# Designing a minibinder against an Acidithiobacillus pRiA4b ORF-3 family protein

The target is a plasmid pRiA4b ORF-3 family protein from Acidithiobacillus, or possibly one domain of it. Its site is largely made of acidic loops, with parts of neighboring strands and helices.

Target sequence: MKMFTMKIDLEGIEPPIWRRIQIASSQNLWGLHNVIQVAMGWTGSHMHEFIIKKVRYGQTDDEADELNEFYGVEIKEESEAILSEVMHARSRFLYVYDFGDDWRHVIKVEKSEDVHEPLKAWATVIEGGRNCPPEDVGGVWGYLELLEIQQRGAKNSEEESFLEMLPEGFNPDEFDLEEAQAAMEEYYAE

Starting binder, 64 residues: MMTEEEREFLEKMIEELEKEADKFSEEDRKDLKHMKERVKNGHIKDFYDFLFSLLYFMRYAKKR

Structure prediction before any mutation:
Amino acid sequence: MKMFTMKIDLEGIEPPIWRRIQIASSQNLWGLHNVIQVAMGWTGSHMHEFIIKKVRYGQTDDEADELNEFYGVEIKEESEAILSEVMHARSRFLYVYDFGDDWRHVIKVEKSEDVHEPLKAWATVIEGGRNCPPEDVGGVWGYLELLEIQQRGAKNSEEESFLEMLPEGFNPDEFDLEEAQAAMEEYYAE
Amino acid sequence: MMTEEEREFLEKMIEELEKEADKFSEEDRKDLKHMKERVKNGHIKDFYDFLFSLLYFMRYAKKR
Repeated sequence: MKMFTMKIDLEGIEPPIWRRIQIASSQNLWGLHNVIQVAMGWTGSHMHEFIIKKVRYGQTDDEADELNEFYGVEIKEESEAILSEVMHARSRFLYVYDFGDDWRHVIKVEKSEDVHEPLKAWATVIEGGRNCPPEDVGGVWGYLELLEIQQRGAKNSEEESFLEMLPEGFNPDEFDLEEAQAAMEEYYAE
Repeated sequence: MMTEEEREFLEKMIEELEKEADKFSEEDRKDLKHMKERVKNGHIKDFYDFLFSLLYFMRYAKKR
């Protein structure tokens, strides 16, 4: 069995928010989507897509040909796209989550390794940096505004209300590897 | 950079979608609101990328 090691970088925020995962290369893009969601601490409640070598993958149906015909852009069903068939070591691609907030991730396949023993889980988090933005904060722009308000203190009731989108005691620089690993194990135990 | 004509086209598409927003989930209504704000504030890197996302949203928001 081959495992991919992937580095996932959230675009547009400095210092970087990132995760490094290992995932079975026999998984499909729908599986990778769920792994990214767990690694980022998100709910999977918004739409998403992958862009790999200029090919778009996402949820499709028979009417997907209409989109291709209208815009000249082919879209493929992500649950039919096996990781080992659409990417390789050194591949670089995009994952976009939430078309409203536009969370763009640059994903790099850092290596492919043979694993001789069966895995207990199809994926794990091996490293990361910084806390992830909460759901629905208005993307990079909204999140950076929230962090500025958190740092200087709210100046009016509007800013106080906006700050409530951050969990109590939210620390933007915190990353807890053991917590991320436990979340992934719990996801696969279901 | 998005042209004024492209921006107006996206605004009109979003206005048509808003007429059906009562059929969307709460999450999808929030996403539509944020997509509208992205157009208004110029938070769009590429017209065709956003247009694809909006069409994708339009197709699946009613089904979720």

The binder met this site mainly through its second and third helices. Every structure and every effect on binding described here was computed, not measured.

## 1. Arg38Thr and Asp49Ser

With Arg38Thr and Asp49Ser together, predicted binding dropped sharply. In the starting design, which served as the first baseline, Arg38 on helix 2 formed a salt bridge with target Asp102 and hydrogen-bonded to the backbone of target Phe99. Asp49 on helix 3 paired with target Arg56 and Arg104. The variant could not be placed reliably on the target, perhaps because two charged anchors vanished at once.

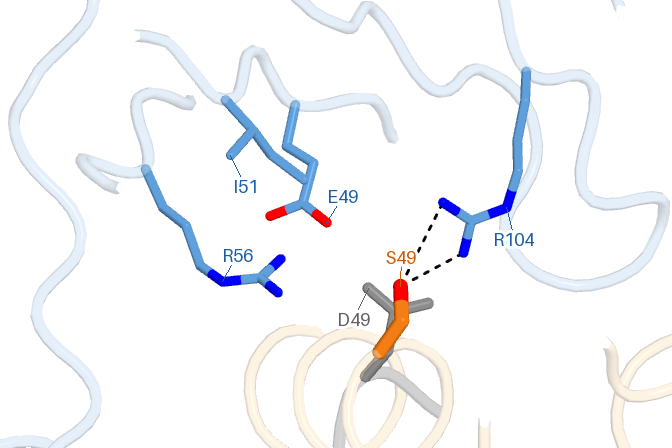
Asp49Ser beside target Glu49, Ile51, Arg56 and Arg104, with the old side chain gray, the new one orange and target residues blue. Each close-up shows one of several predicted models, with close polar atoms joined by dashes; the text follows the consensus of the predictions, so the two can differ.

## 2. Phe57Leu

Computationally, the binder carrying Phe57Leu bound less well than the baseline. Leucine still rested against target Met47, but farther along the binder, Tyr60 and Arg64 lost their hydrogen bonds to the target backbone, and Arg64 left Met47. The larger ring may help seat the end of helix 3.

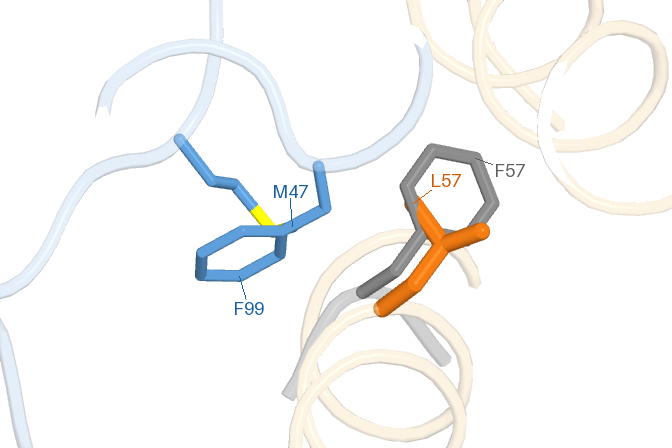
Phe57Leu with target Met47 and Phe99.

## 3. Arg38Gln

The Arg38Gln variant was a much weaker predicted binder than the baseline. Glutamine hydrogen-bonded to the backbone of target Gly100, but the contacts with Phe99 and Asp102 were gone. This acidic loop appears to need arginine's reach and positive charge.

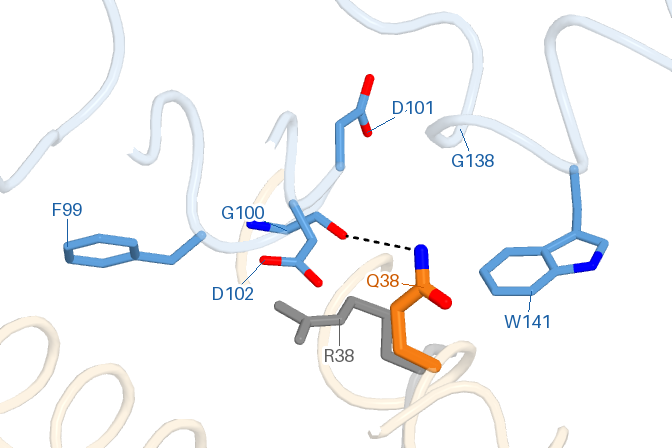
Arg38Gln with target Phe99, Gly100, Asp101, Asp102 and Trp141.

## 4. Phe52Leu

Modelled binding went down with Phe52Leu. The phenylalanine, on helix 3, had lain across target Glu49, Arg56, Val73 and Ile75, whereas leucine reached only Arg56 and Val73. A new hydrogen bond from binder Ser53 to target Glu49 apparently could not make up for the poorer coverage.

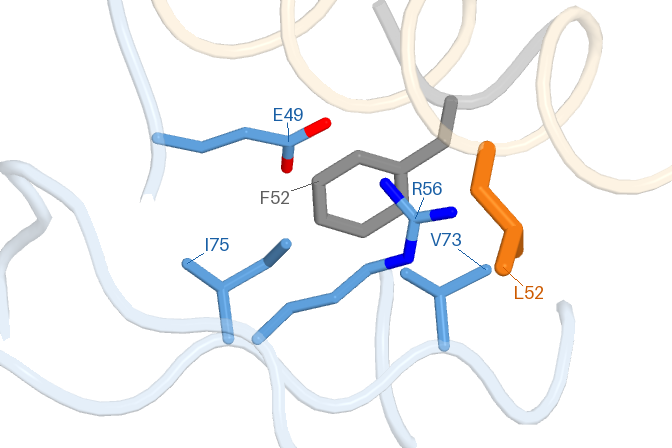
Phe52Leu with target Glu49, Arg56, Val73 and Ile75.

## 5. His34Ser and Phe57Val

The binder carrying His34Ser and Phe57Val was computed to bind far less favorably than the baseline. Ser34 stayed against target Gly100 but lacked the histidine's hydrogen bond to Asp101. Val57 touched target Met47 and Phe99, while binder Phe52 lost part of its packing and Tyr60 its backbone hydrogen bond. Either substitution could have contributed.

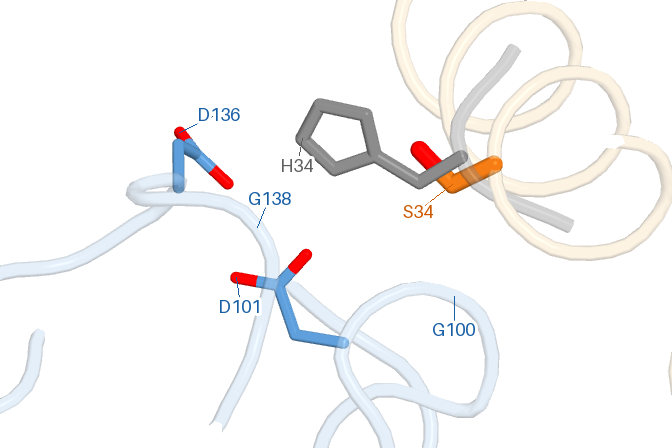
His34Ser with target Gly100, Asp101, Asp136 and Gly138.

## 6. Ser53His

Set against the baseline, Ser53His gave a much stronger predicted binder. Serine, on helix 3, had only leaned on target Phe99. Histidine kept that contact and added a hydrogen bond to target Glu49, while binder Tyr56 gained packing against Met47. An imidazole seems well suited to lying between an aromatic ring and a carboxylate. This variant became the baseline.

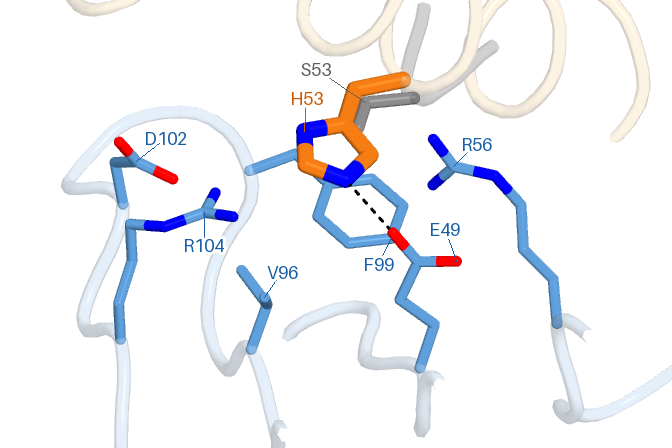
Ser53His with target Glu49, Val96, Phe99 and Asp102.

## 7. Ala61Leu

Ala61Leu lowered predicted binding. Alanine had just grazed target Met47, and leucine found no lasting partner. Binder Tyr60 shifted from target Asp61 toward Met47, and Arg64 lost its hydrogen bond to the backbone of target Ser45. The added bulk may have unsettled the end of helix 3.

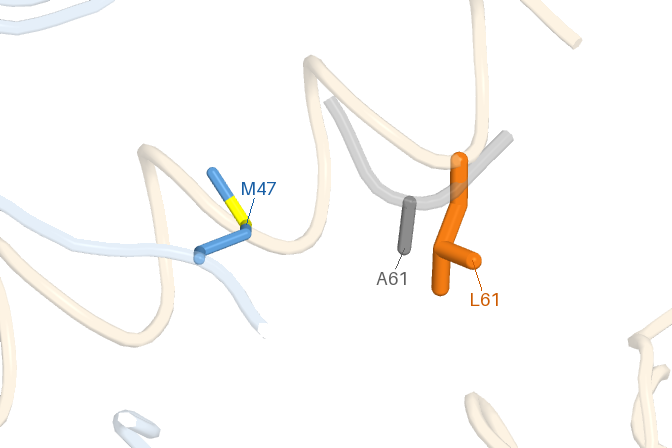
Ala61Leu with target Met47.

## 8. Glu27Pro and His43Arg

In the calculation, the binder carrying Glu27Pro and His43Arg bound better than the baseline. Glu27, on helix 2, had only brushed target Ser45 and His46, whereas proline settled against Ser45. In the following binder loop, Arg43 lay on target Trp141 as histidine had, and binder Asp31 gained contact with target Gly100. Both substitutions make the binder more positive, which may suit an acidic site, but neither was tested alone. Both were carried into the new baseline.

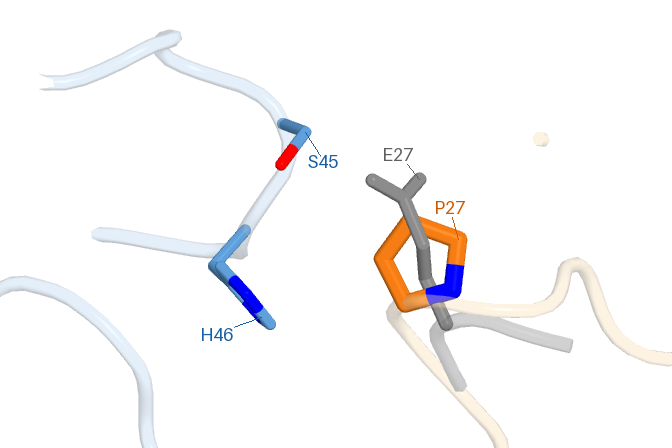
Glu27Pro with target Ser45 and His46.

## 9. Glu4Gln

The Glu4Gln variant was predicted to bind about as well as the baseline. Neither side chain made steady contact with the target from this position on helix 1, so removing a charge this far away seemed to matter little. The substitution was not kept.

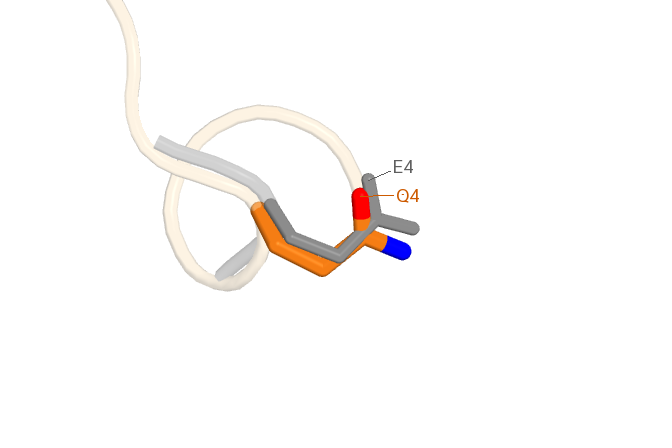
Glu4Gln, with no target residue near enough to be drawn.

## 10. His53Trp

Computed binding fell steeply with His53Trp. Tryptophan preserved the hydrogen bond to target Glu49 and the packing on Phe99, and also reached Val96 and Asp102, while binder Asp31 left target Gly100. These contacts do not explain so large a loss, although the indole may be too bulky for the space.

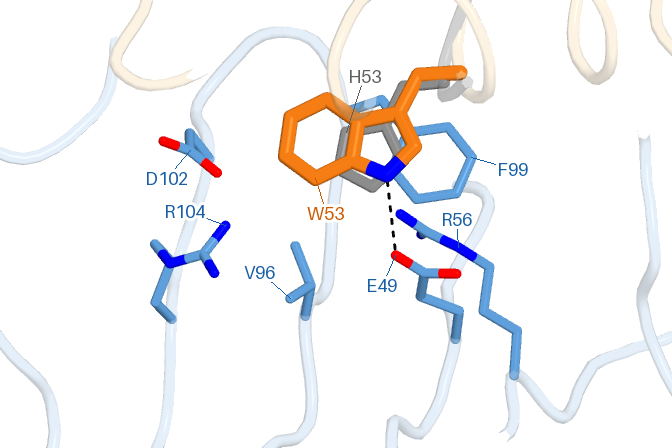
His53Trp with target Glu49, Val96, Phe99 and Asp102.

## 11. Asp49Glu and Phe57Asn

The binder with Asp49Glu and Phe57Asn compared unfavorably with the baseline in predicted binding. The longer acid kept the salt bridge to target Arg104 but lost the one to Arg56. Asn57 put a polar amide against target Met47 and Phe99, a plausibly poor match for nonpolar neighbors. The two effects could not be separated.

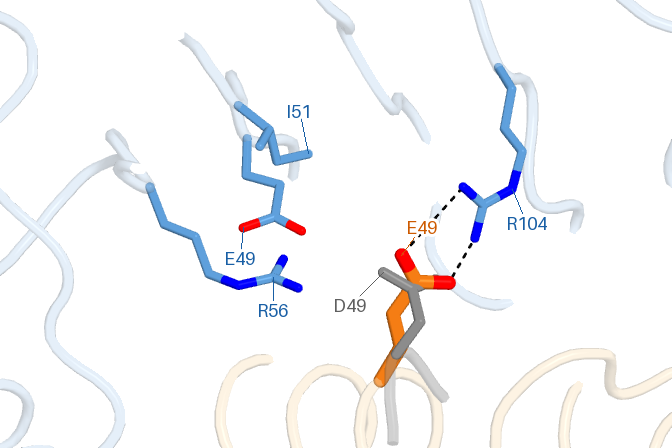
Asp49Glu with target Glu49, Ile51, Arg56 and Arg104.

## 12. Arg38Ala and His53Ile

The variant combining Arg38Ala and His53Ile was a weaker binder than the baseline in the model. Ala38 touched target Gly100, giving up the salt bridge and backbone hydrogen bond. Ile53 packed against target Phe99 but could not hydrogen-bond to Glu49. Binder Asp31 and His34 found new hydrogen bonds, which may be why the loss was milder than with Arg38Gln on the earlier baseline.

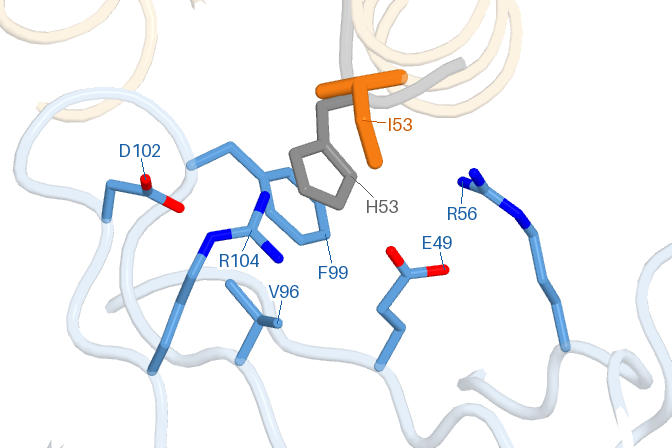
His53Ile with target Glu49, Val96, Phe99 and Asp102.

## 13. Asp28Trp and Tyr56Ser

With Asp28Trp and Tyr56Ser, expected binding declined greatly. Trp28 packed against target Met47, which the aspartate had hardly reached. Ser56 kept contact with target Met47 and Phe99 but lost tyrosine's packing on Ile75 and its hydrogen bond to the Gln59 backbone. Binder Phe57 also came away from Met47. Removing a central aromatic ring is a likely cause, though the tryptophan may have interfered too.

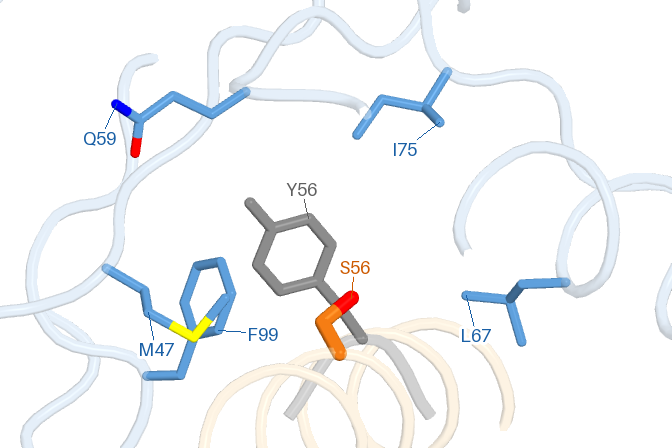
Tyr56Ser with target Met47, Gln59, Ile75 and Phe99.

## 14. Asp31Thr and Arg59Gly

Computationally, the binder carrying Asp31Thr and Arg59Gly bound comparably to the baseline. Thr31 kept the hydrogen bond to target His46, touched Phe99 and removed a negative charge near Asp98. Gly59 surrendered the arginine's salt bridges to target Asp61 and Glu63, and binder Tyr60 lost its hold on Thr60 and Asp61. A gain may have offset a loss, or neither position mattered much. The baseline was unchanged.

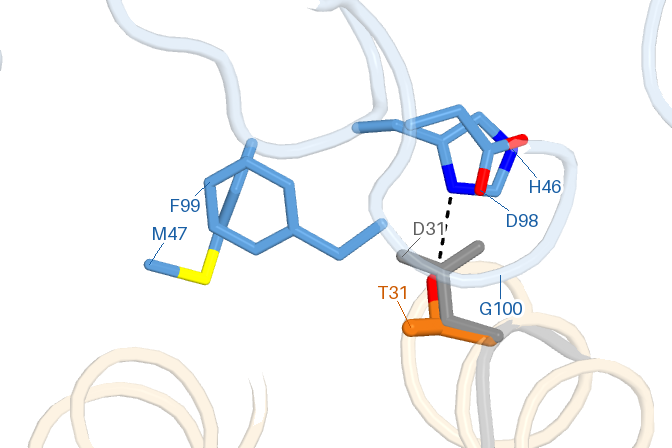
Asp31Thr with target His46, Asp98, Phe99 and Gly100.

## 15. Met35Arg

Relative to the baseline, Met35Arg made a weaker predicted binder. Methionine, on helix 2, had lightly touched target Phe99 and Gly100. Arginine packed against Phe99 without forming a salt bridge, and binder Asp31 traded its contacts with target His46 for a hydrogen bond to the Gly100 backbone. An unpaired charge here may have disturbed the helix's fit.

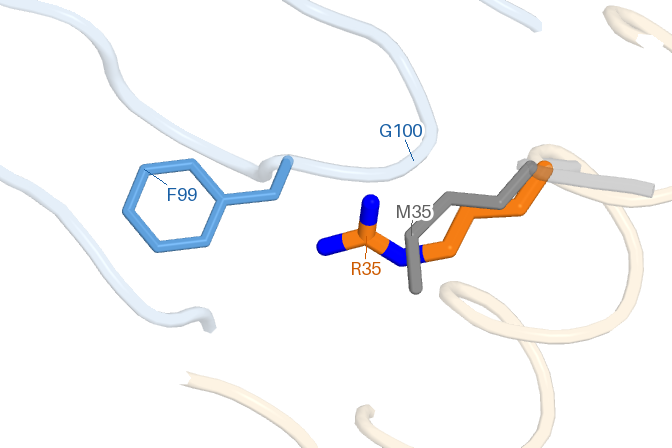
Met35Arg with target Phe99 and Gly100.

## What this target wants from a binder

The best design was variant 8, carrying Glu27Pro, His43Arg and Ser53His. Its modelled interface was confident, and its predicted binding was far better than the starting design's.

Final sequence: MMTEEEREFLEKMIEELEKEADKFSEPDRKDLKHMKERVKNGRIKDFYDFLFHLLYFMRYAKKR

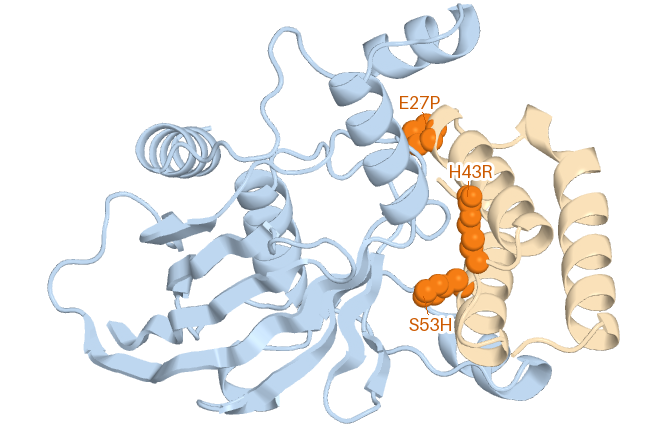
The final complex, with the target pale blue, the binder pale orange and the side chains that differ from the start as orange spheres.

The predictions favor an aromatic face on binder helix 3: Phe52 over target Val73 and Ile75, His53 between target Glu49 and Phe99, and Phe57 against target Met47. Histidine was the best residue tried at 53, apparently offering a hydrogen bond at the right size. On helix 2, they favor a long, positive Arg38 reaching target Asp102.

Evidence from paired substitutions is less direct, but it supports keeping binder Tyr56, His34 for its hydrogen bond to target Asp101, and Asp49 between target Arg56 and Arg104. Pro27 and Arg43 were favored as a pair.

The predictions argue against smaller side chains at binder positions 52 and 57, a neutral residue at 38, tryptophan at 53, leucine at 61 and arginine at 35. Despite the site's acidity, adding positive charge or extra contacts was no guarantee of better predicted binding.